# Side-chain swaps in a minibinder against adenosylcobinamide kinase

A lysine at the end of a glycine-rich loop, a motif typical of phosphate-binding sites, is the most distinctive residue of the surface considered here. It belongs to the target, adenosylcobinamide kinase from Bacillales, whose designed partner is a helical minibinder of 93 residues. All structures are computed rather than measured, so every effect on binding is a prediction.

Target sequence: MSILVTGGARSGKSSFAERLTLSLAGQAFYVATGQAFDEEMKARIALHRQQREESGGQWETLEEPLDLPALLERLSGGKAVLVDCLTLWLSNVLLAVEGQADRQERMEQEIARLEHSVASFQGTLVLVTNEVGDGIVPEYALGRLYRDLAGRMNALLARQCQQVFLVTAGIPVELKSREYLL

Starting binder sequence: QSPFFHAEELRDEAGIRRMAERLYFYGRVLYQVMDDIDLDGALEQVAHAVKALLAEVPPEERERIARRLVELMREIDPEDGDILDRFLKRLLN

Predicted starting complex, target first:
Amino acid sequence: MSILVTGGARSGKSSFAERLTLSLAGQAFYVATGQAFDEEMKARIALHRQQREESGGQWETLEEPLDLPALLERLSGGKAVLVDCLTLWLSNVLLAVEGQADRQERMEQEIARLEHSVASFQGTLVLVTNEVGDGIVPEYALGRLYRDLAGRMNALLARQCQQVFLVTAGIPVELKSREYLL
Amino acid sequence: QSPFFHAEELRDEAGIRRMAERLYFYGRVLYQVMDDIDLDGALEQVAHAVKALLAEVPPEERERIARRLVELMREIDPEDGDILDRFLKRLLN
Repeated sequence: MSILVTGGARSGKSSFAERLTLSLAGQAFYVATGQAFDEEMKARIALHRQQREESGGQWETLEEPLDLPALLERLSGGKAVLVDCLTLWLSNVLLAVEGQADRQERMEQEIARLEHSVASFQGTLVLVTNEVGDGIVPEYALGRLYRDLAGRMNALLARQCQQVFLVTAGIPVELKSREYLL
Repeated sequence: QSPFFHAEELRDEAGIRRMAERLYFYGRVLYQVMDDIDLDGALEQVAHAVKALLAEVPPEERERIARRLVELMREIDPEDGDILDRFLKRLLN
């Protein structure tokens, strides 16, 4: 069963996704997509890892900033997986290919790889993403491209997932059970 | 070394301009998507990325490039002047 959890900055979406994952499975992988450039960020990541693992020994942390589709293929059929987060993963991929002439095609291929790995995942999969279009931001080429790609990725994954939660002000609301059908 | 930010791109004005947009984007994404990072944290992460880049640049060019990067970020986001002034102070201190 695949579940998408979305929300804005500092919405409580990550905390909710962690509680949700453990409510569905006794043990899980926590897949962190953040990229650390220095010892302070490394220490921050390690502290969050330690806090998660001390809260009952139910988490195993994996770091994968770039090849998330391949990691999901390897983890399929095992423990539950929480990915935190897809929008940060997408930004990492975009930064990695942005200077290439075929960047648009490369980004579409990576989104398609992710879509396939989510669709074929066996077991419990919880995916954290972000509502990147919710804020007013300056118009610039990279920001516009990212917002377009993130919106398309989120829409594709929302269609595949059995549940979609919006977390706003710390309050999670399941959207698919509330979906207005014409 | 970062897979995203390569110091060889800082050799000319076009490369510096492109890098400024990439670094600005990185900081905006961090602040916009992460639950556990505030504005100061996002600025600190970008500053550490720039310092790592500048460590691969000749020492005599480091301040010039740092100031140019911030100037170009200000062109992208002219309403965040106070934020970018704080960022520049982190880079130079």

Each step makes one swap in the binder and compares the result with the current lead, the best design up to that point.

## 1. Arg18His

The predicted binding outcome for Arg18His, with the starting design as the point of comparison, is a wash. Arg18, in the binder's second helix, has no steady contact with the target, whereas histidine forms a hydrogen bond to target Glu98. Meanwhile, binder Phe25, Val33 and Ala49 lose contacts with target Tyr140, Asn130 and Phe37, respectively, which may offset the new bond. The swap is not kept.

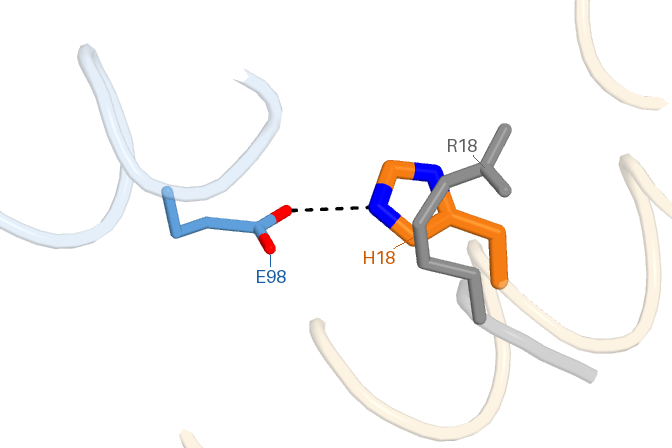
Arg18His beside target Glu98, with the old side chain in gray, the new one in orange and the target residue in blue. Dashes in these pictures mark polar contacts in a single prediction; the description keeps to bonds found in a majority of the models.

## 2. Phe25Val

When Phe25Val is introduced into the current lead, predicted binding declines. From the second helix, binder Phe25 lies against a largely hydrophobic patch formed by target Ser91, Leu94, Leu95, Tyr140, Leu142 and Tyr146. Valine no longer reaches Ser91, Leu94 or Tyr146, and binder Glu21 also lets go of target Tyr140 and Leu142. The short, branched side chain probably leaves the patch underfilled, and new contacts elsewhere do not compensate. Phe25 stays.

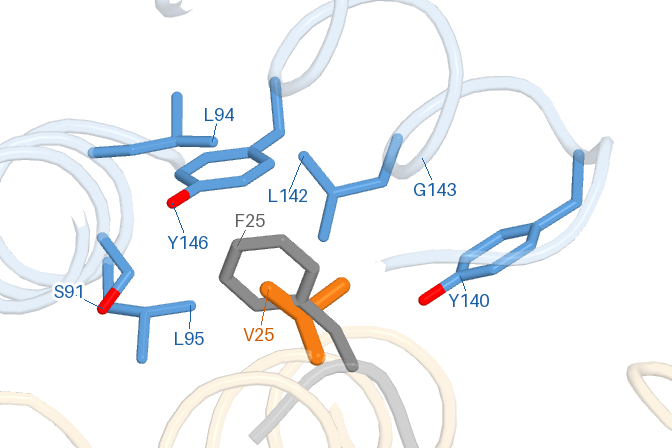
Phe25Val among target Ser91, Leu94, Leu95, Tyr140, Leu142 and Tyr146.

## 3. Tyr26Trp

With Tyr26Trp, the modelled association of the binder with the target seems to hold. At this second-helix position, both residues rest against target Phe37 and Leu95. The larger indole finds no additional partner, and the backbone of binder Val33 loses its hydrogen bond to target Asn130. Either aromatic ring appears able to cover this nonpolar surface, and the lead retains tyrosine.

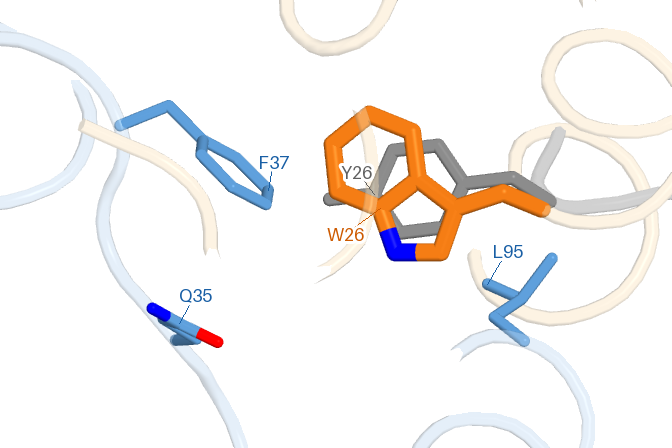
Tyr26Trp with target Gln35, Phe37 and Leu95.

## 4. Glu44Arg

Glu44Arg does not move predicted binding. Glu44, in the binder's third helix, sits close to the like charge of target Glu40, and arginine turns that pairing into a salt bridge. However, binder Val33 loses its backbone hydrogen bonds to target Lys13 and Asn130 as the packing around it shifts. These changes may cancel, or the salt bridge may be worth little in competition with water. The swap is set aside.

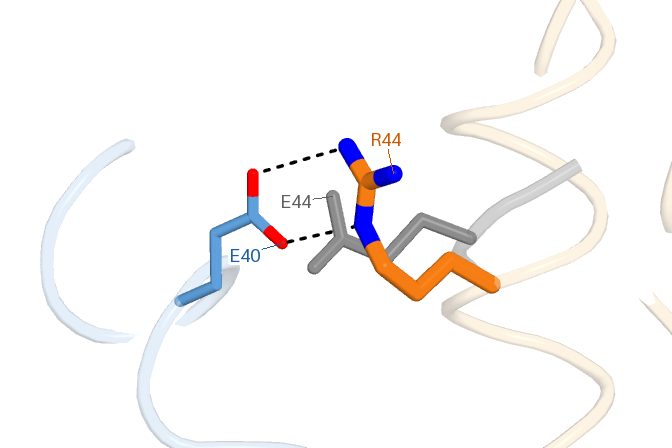
Glu44Arg with target Glu40.

## 5. Gln45Met

The prediction for Gln45Met is essentially no change in binding. Binder Gln45, also in the third helix, touches target Met41, and methionine does the same. A nonpolar side chain is a reasonable match for that neighbour, but it reaches nothing new, and the backbone hydrogen bond from binder Val33 to target Asn130 is lost. Gln45 remains.

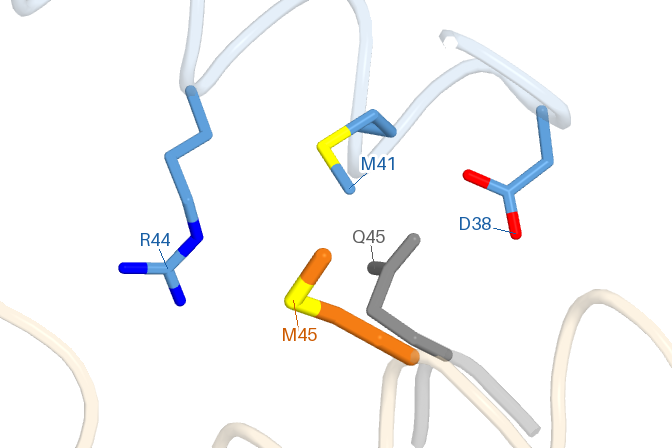
Gln45Met with target Asp38, Met41 and Arg44.

## 6. Asp77Asn

Introducing Asp77Asn is expected to leave binding intact. Asp77 lies in a binder loop and has no persistent target partner in the current lead. The neutral asparagine settles against target Pro138, while binder Ala49 parts from target Phe37. This looks like an exchange of minor contacts, and the starting design remains the lead.

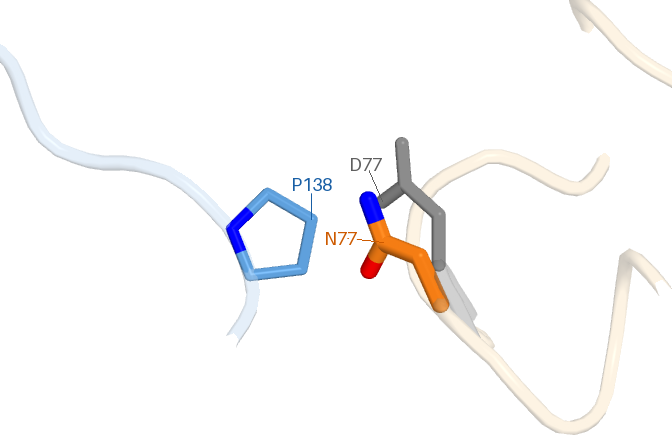
Asp77Asn with target Pro138.

## 7. Ile37Pro

Relative to the current lead, the predicted binding outcome for Ile37Pro is a gain. Ile37, in the loop between the binder's second and third helices, makes a backbone hydrogen bond to target Arg10. Proline instead packs against that arginine. Nearby, binder Val29 gains contact with target Thr87 and Leu88, and binder Val33 with Thr87, although Val33 gives up its backbone hydrogen bonds to target Lys13 and Asn130 and its packing against the latter.

Proline restricts backbone rotation, so it may hold the loop in a shape that seats the neighbouring valines better. Ile37Pro is carried forward.

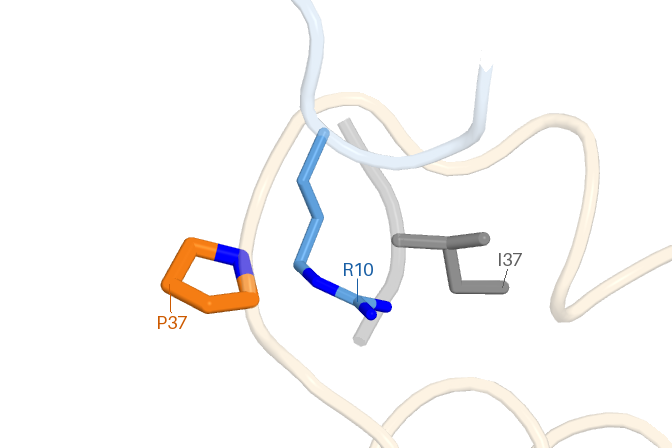
Ile37Pro with target Arg10, the old binder superimposed on the new pose.

## 8. Arg18His

When Arg18His is introduced into the lead that now contains Pro37, predicted binding holds steady. As in step 1, histidine makes a hydrogen bond to target Glu98 where arginine has no lasting contact. This time binder Asp77 loses the contact with target Pro138 that it has in the current lead. The added hydrogen bond thus brings no net benefit in either background, and Arg18 is retained.

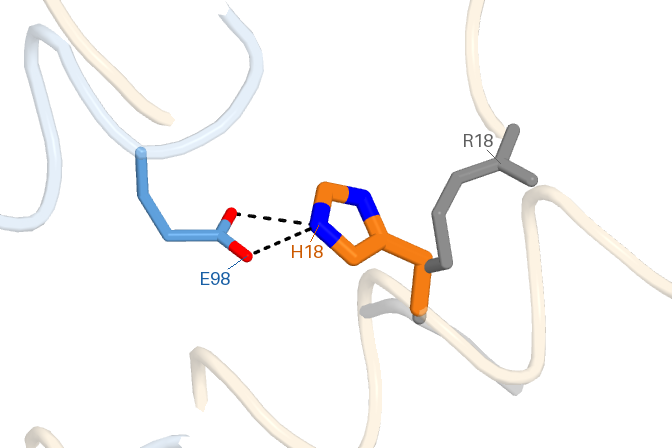
Arg18His with target Glu98.

## 9. Phe25Tyr

With Phe25Tyr, the modelled association seems to deteriorate. Tyrosine keeps most of the ring's contacts, adds a hydrogen bond to target Ser91 and touches target Tyr140, but it loses target Leu94. Binder Val29 also separates from target Thr87.

Placing a hydroxyl in this mostly nonpolar patch may cost more in desolvation and fit than the hydrogen bond returns. Both valine and tyrosine lose Leu94, which suggests that phenylalanine has the right combination of reach and nonpolar character. Phe25 stays.

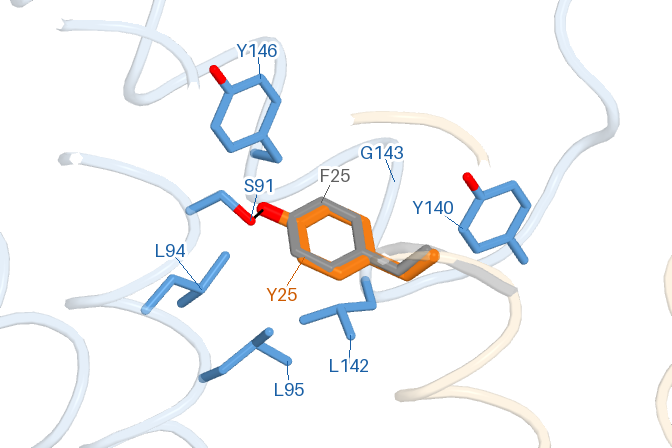
Phe25Tyr among target Ser91, Leu94, Leu95, Tyr140, Leu142 and Tyr146.

## 10. Ile76Leu

Ile76Leu makes no appreciable difference to computed binding. From the binder's fourth helix, either isomer presents an aliphatic surface to target Tyr140, so the position of the branch seems unimportant. Binder Tyr31 loses a hydrogen bond to target Arg10, and binder Asp77 leaves target Pro138, without evident cost. The lead keeps Ile76.

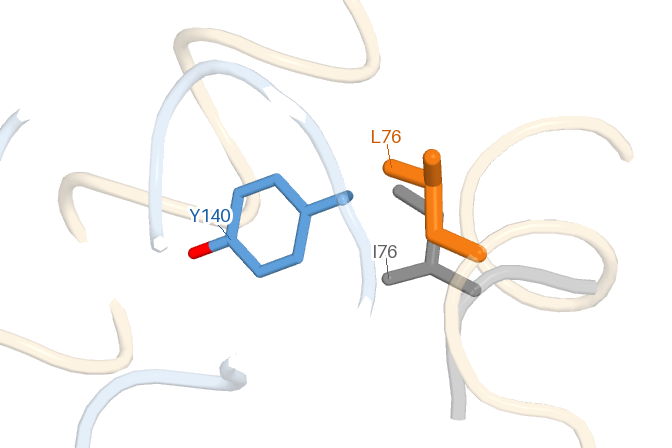
Ile76Leu with target Tyr140.

## 11. Tyr31Asp

For Tyr31Asp, the prediction is that binding stays about the same. Tyr31, in the binder's second helix, both lies against target Arg10 and forms a hydrogen bond with it. Aspartate replaces these contacts with a salt bridge. Charge pairing and ring packing appear to be comparable ways of engaging this arginine, and the swap is not adopted.

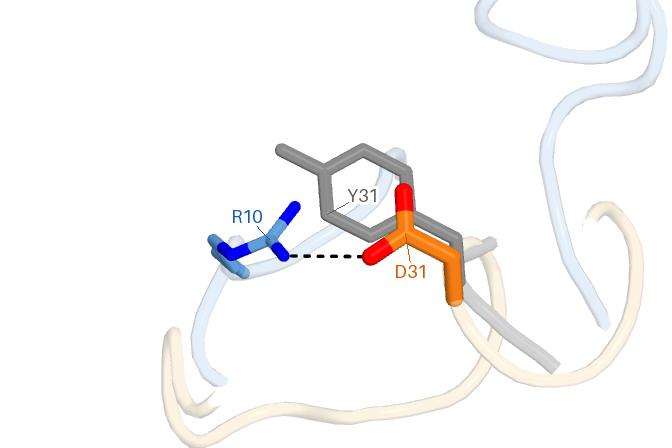
Tyr31Asp with target Arg10.

## 12. Gln32Leu

Introducing Gln32Leu is predicted to leave binding much as it is. Near the end of the binder's second helix, leucine preserves the backbone hydrogen bond to target Asn130 and adds packing against target Asn130 and Val132. Elsewhere, binder Tyr24 meets target Pro138, while binder Phe4 loses target Phe37. The contacts do not clearly explain why the extra packing yields nothing. Gln32 remains.

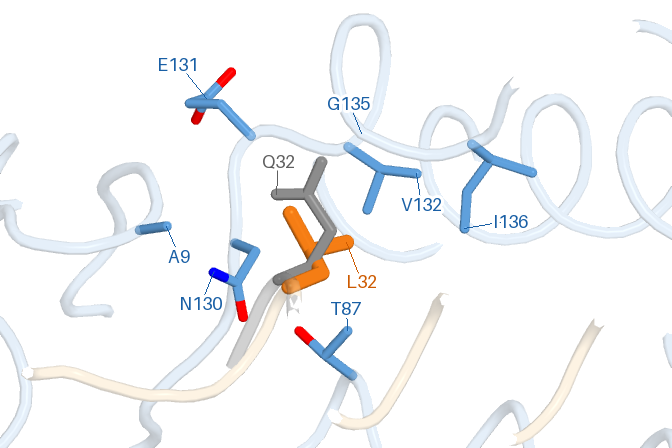
Gln32Leu with nearby target residues, including Thr87, Asn130, Glu131 and Val132.

## 13. Asp77Ile

The computed binding outcome for Asp77Ile, set against the current lead, is a wash. Aspartate and isoleucine both touch target Pro138 from the binder loop, and no other contact changes. Together with the asparagine of step 6, this suggests that the position is fairly indifferent to charge and polarity. The lead is unchanged.

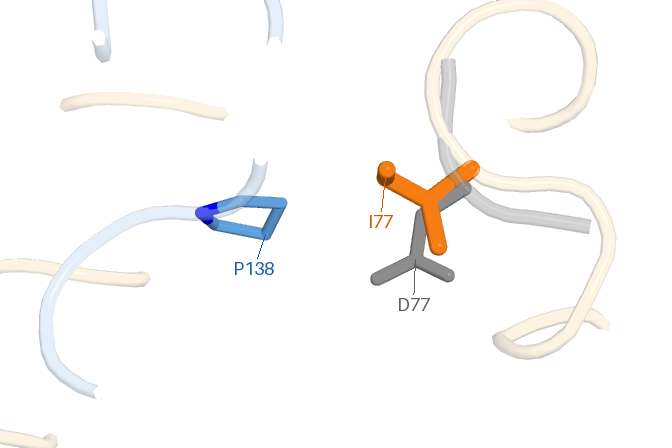
Asp77Ile with target Pro138.

## 14. Phe5Trp

When Phe5Trp is introduced into the current lead, predicted binding improves. Phe5, in the binder's N-terminal loop, contacts target Phe37 and Leu95. Tryptophan keeps Leu95, gives up Phe37 and forms a hydrogen bond to target Gln35. Its neighbours adjust: binder Phe4 reaches target Pro65 and binder Tyr26 reaches Gln35, while binder Ser2 and Phe4 leave Phe37 and binder Val29 leaves target Leu88.

The indole offers an NH donor that phenylalanine lacks while still covering the leucine. That combination plausibly underlies the gain, although the surrounding repacking may also contribute. Phe5Trp joins Ile37Pro in the lead.

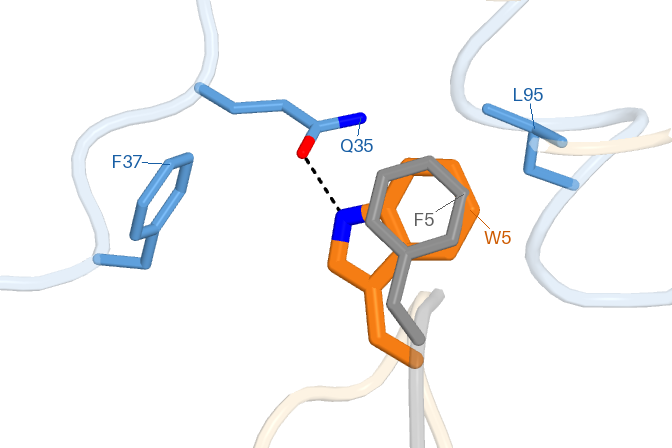
Phe5Trp with target Gln35, Phe37 and Leu95.

## 15. Lys89Glu

With Lys89Glu, the modelled association seems to hold. Position 89 lies in the binder's fifth helix, where neither residue makes sustained contact with the target. The charge reversal is probably too remote from the interface to matter, and it is not carried forward.

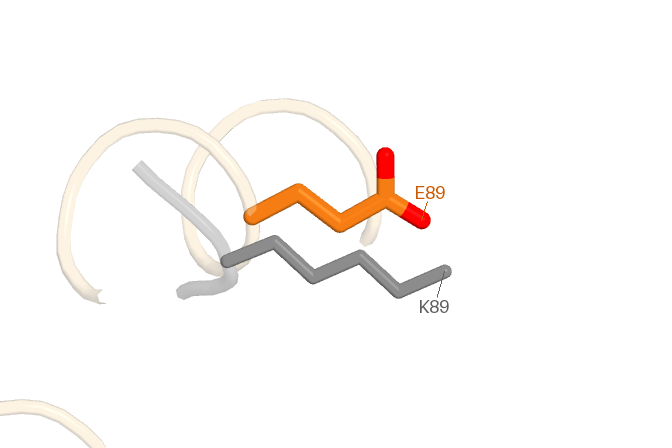
Lys89Glu, with no target residue near enough to be drawn.

## 16. Tyr26Val

Tyr26Val greatly impairs predicted binding. In the current lead, binder Tyr26 lies against target Gln35 and Leu95, but valine loses both and touches target Phe37 instead. The binder's N-terminal loop shifts too: Pro3 leaves target Leu66, Phe4 trades target Pro65 for Ala96, and Trp5 meets Phe37 but loses its hydrogen bond to Gln35.

Tryptophan is tolerated here in step 3, albeit in an earlier background. A large aromatic residue may therefore both cover the target and support the adjacent binder loop. Valine's weak preference for helices could add to the cost. Tyr26 stays.

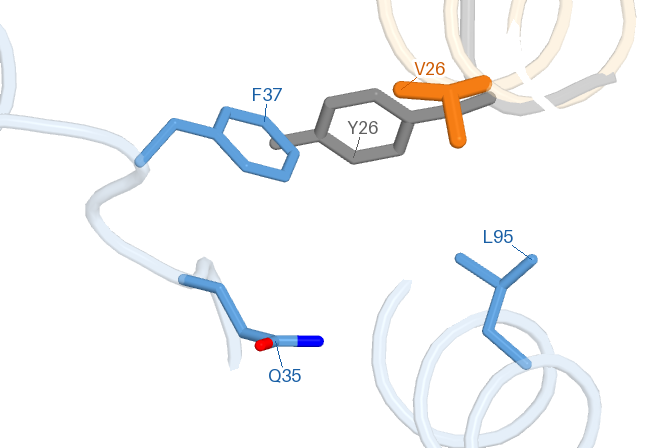
Tyr26Val with target Gln35, Phe37 and Leu95.

## The resulting design

The best design is the lead from step 14, which carries Phe5Trp and Ile37Pro. It is predicted to bind far better than the starting design, and its interface is modelled with confidence.

Final binder sequence: QSPFWHAEELRDEAGIRRMAERLYFYGRVLYQVMDDPDLDGALEQVAHAVKALLAEVPPEERERIARRLVELMREIDPEDGDILDRFLKRLLN

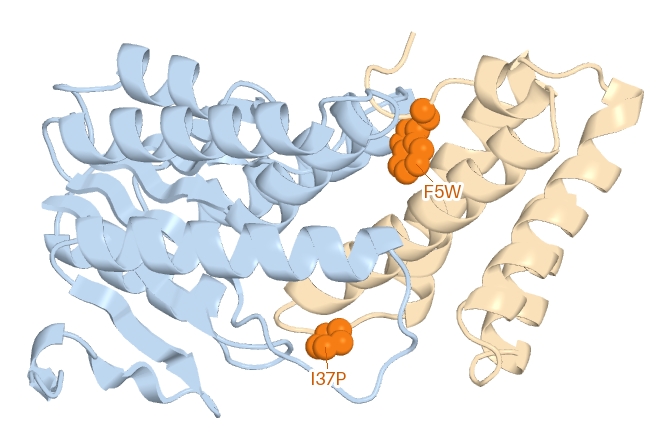
The whole final complex, with the target in pale blue, the binder in pale orange and the side chains that differ from the start as orange spheres.

## What this target wants from a binder

The predictions favor an aromatic cluster around target Leu95, supplied by binder Phe4, Trp5, Phe25 and Tyr26. Among the residues tried, position 5 does best with tryptophan, which can also donate a hydrogen bond to target Gln35. Position 25 prefers an unsubstituted phenyl ring that reaches target Leu94, and position 26 needs a large side chain, with either tyrosine or tryptophan serving.

Near the target's glycine-rich loop, the models favor proline at binder position 37, against target Arg10. Binder Asp35 pairs with target Lys13 and accepts backbone hydrogen bonds much as a phosphate would, while binder Arg22 forms a salt bridge with target Glu98 elsewhere in the site. Neither binder residue is swapped, so their importance is inferred from structure alone.

Binder positions 18, 31, 32, 44, 45, 76, 77 and 89 tolerate the swaps tried without predicted benefit, even where a salt bridge or hydrogen bond is added. The changes the predictions argue against are adding a hydroxyl to binder Phe25 and replacing the ring with a small, branched side chain at position 25 or, above all, position 26.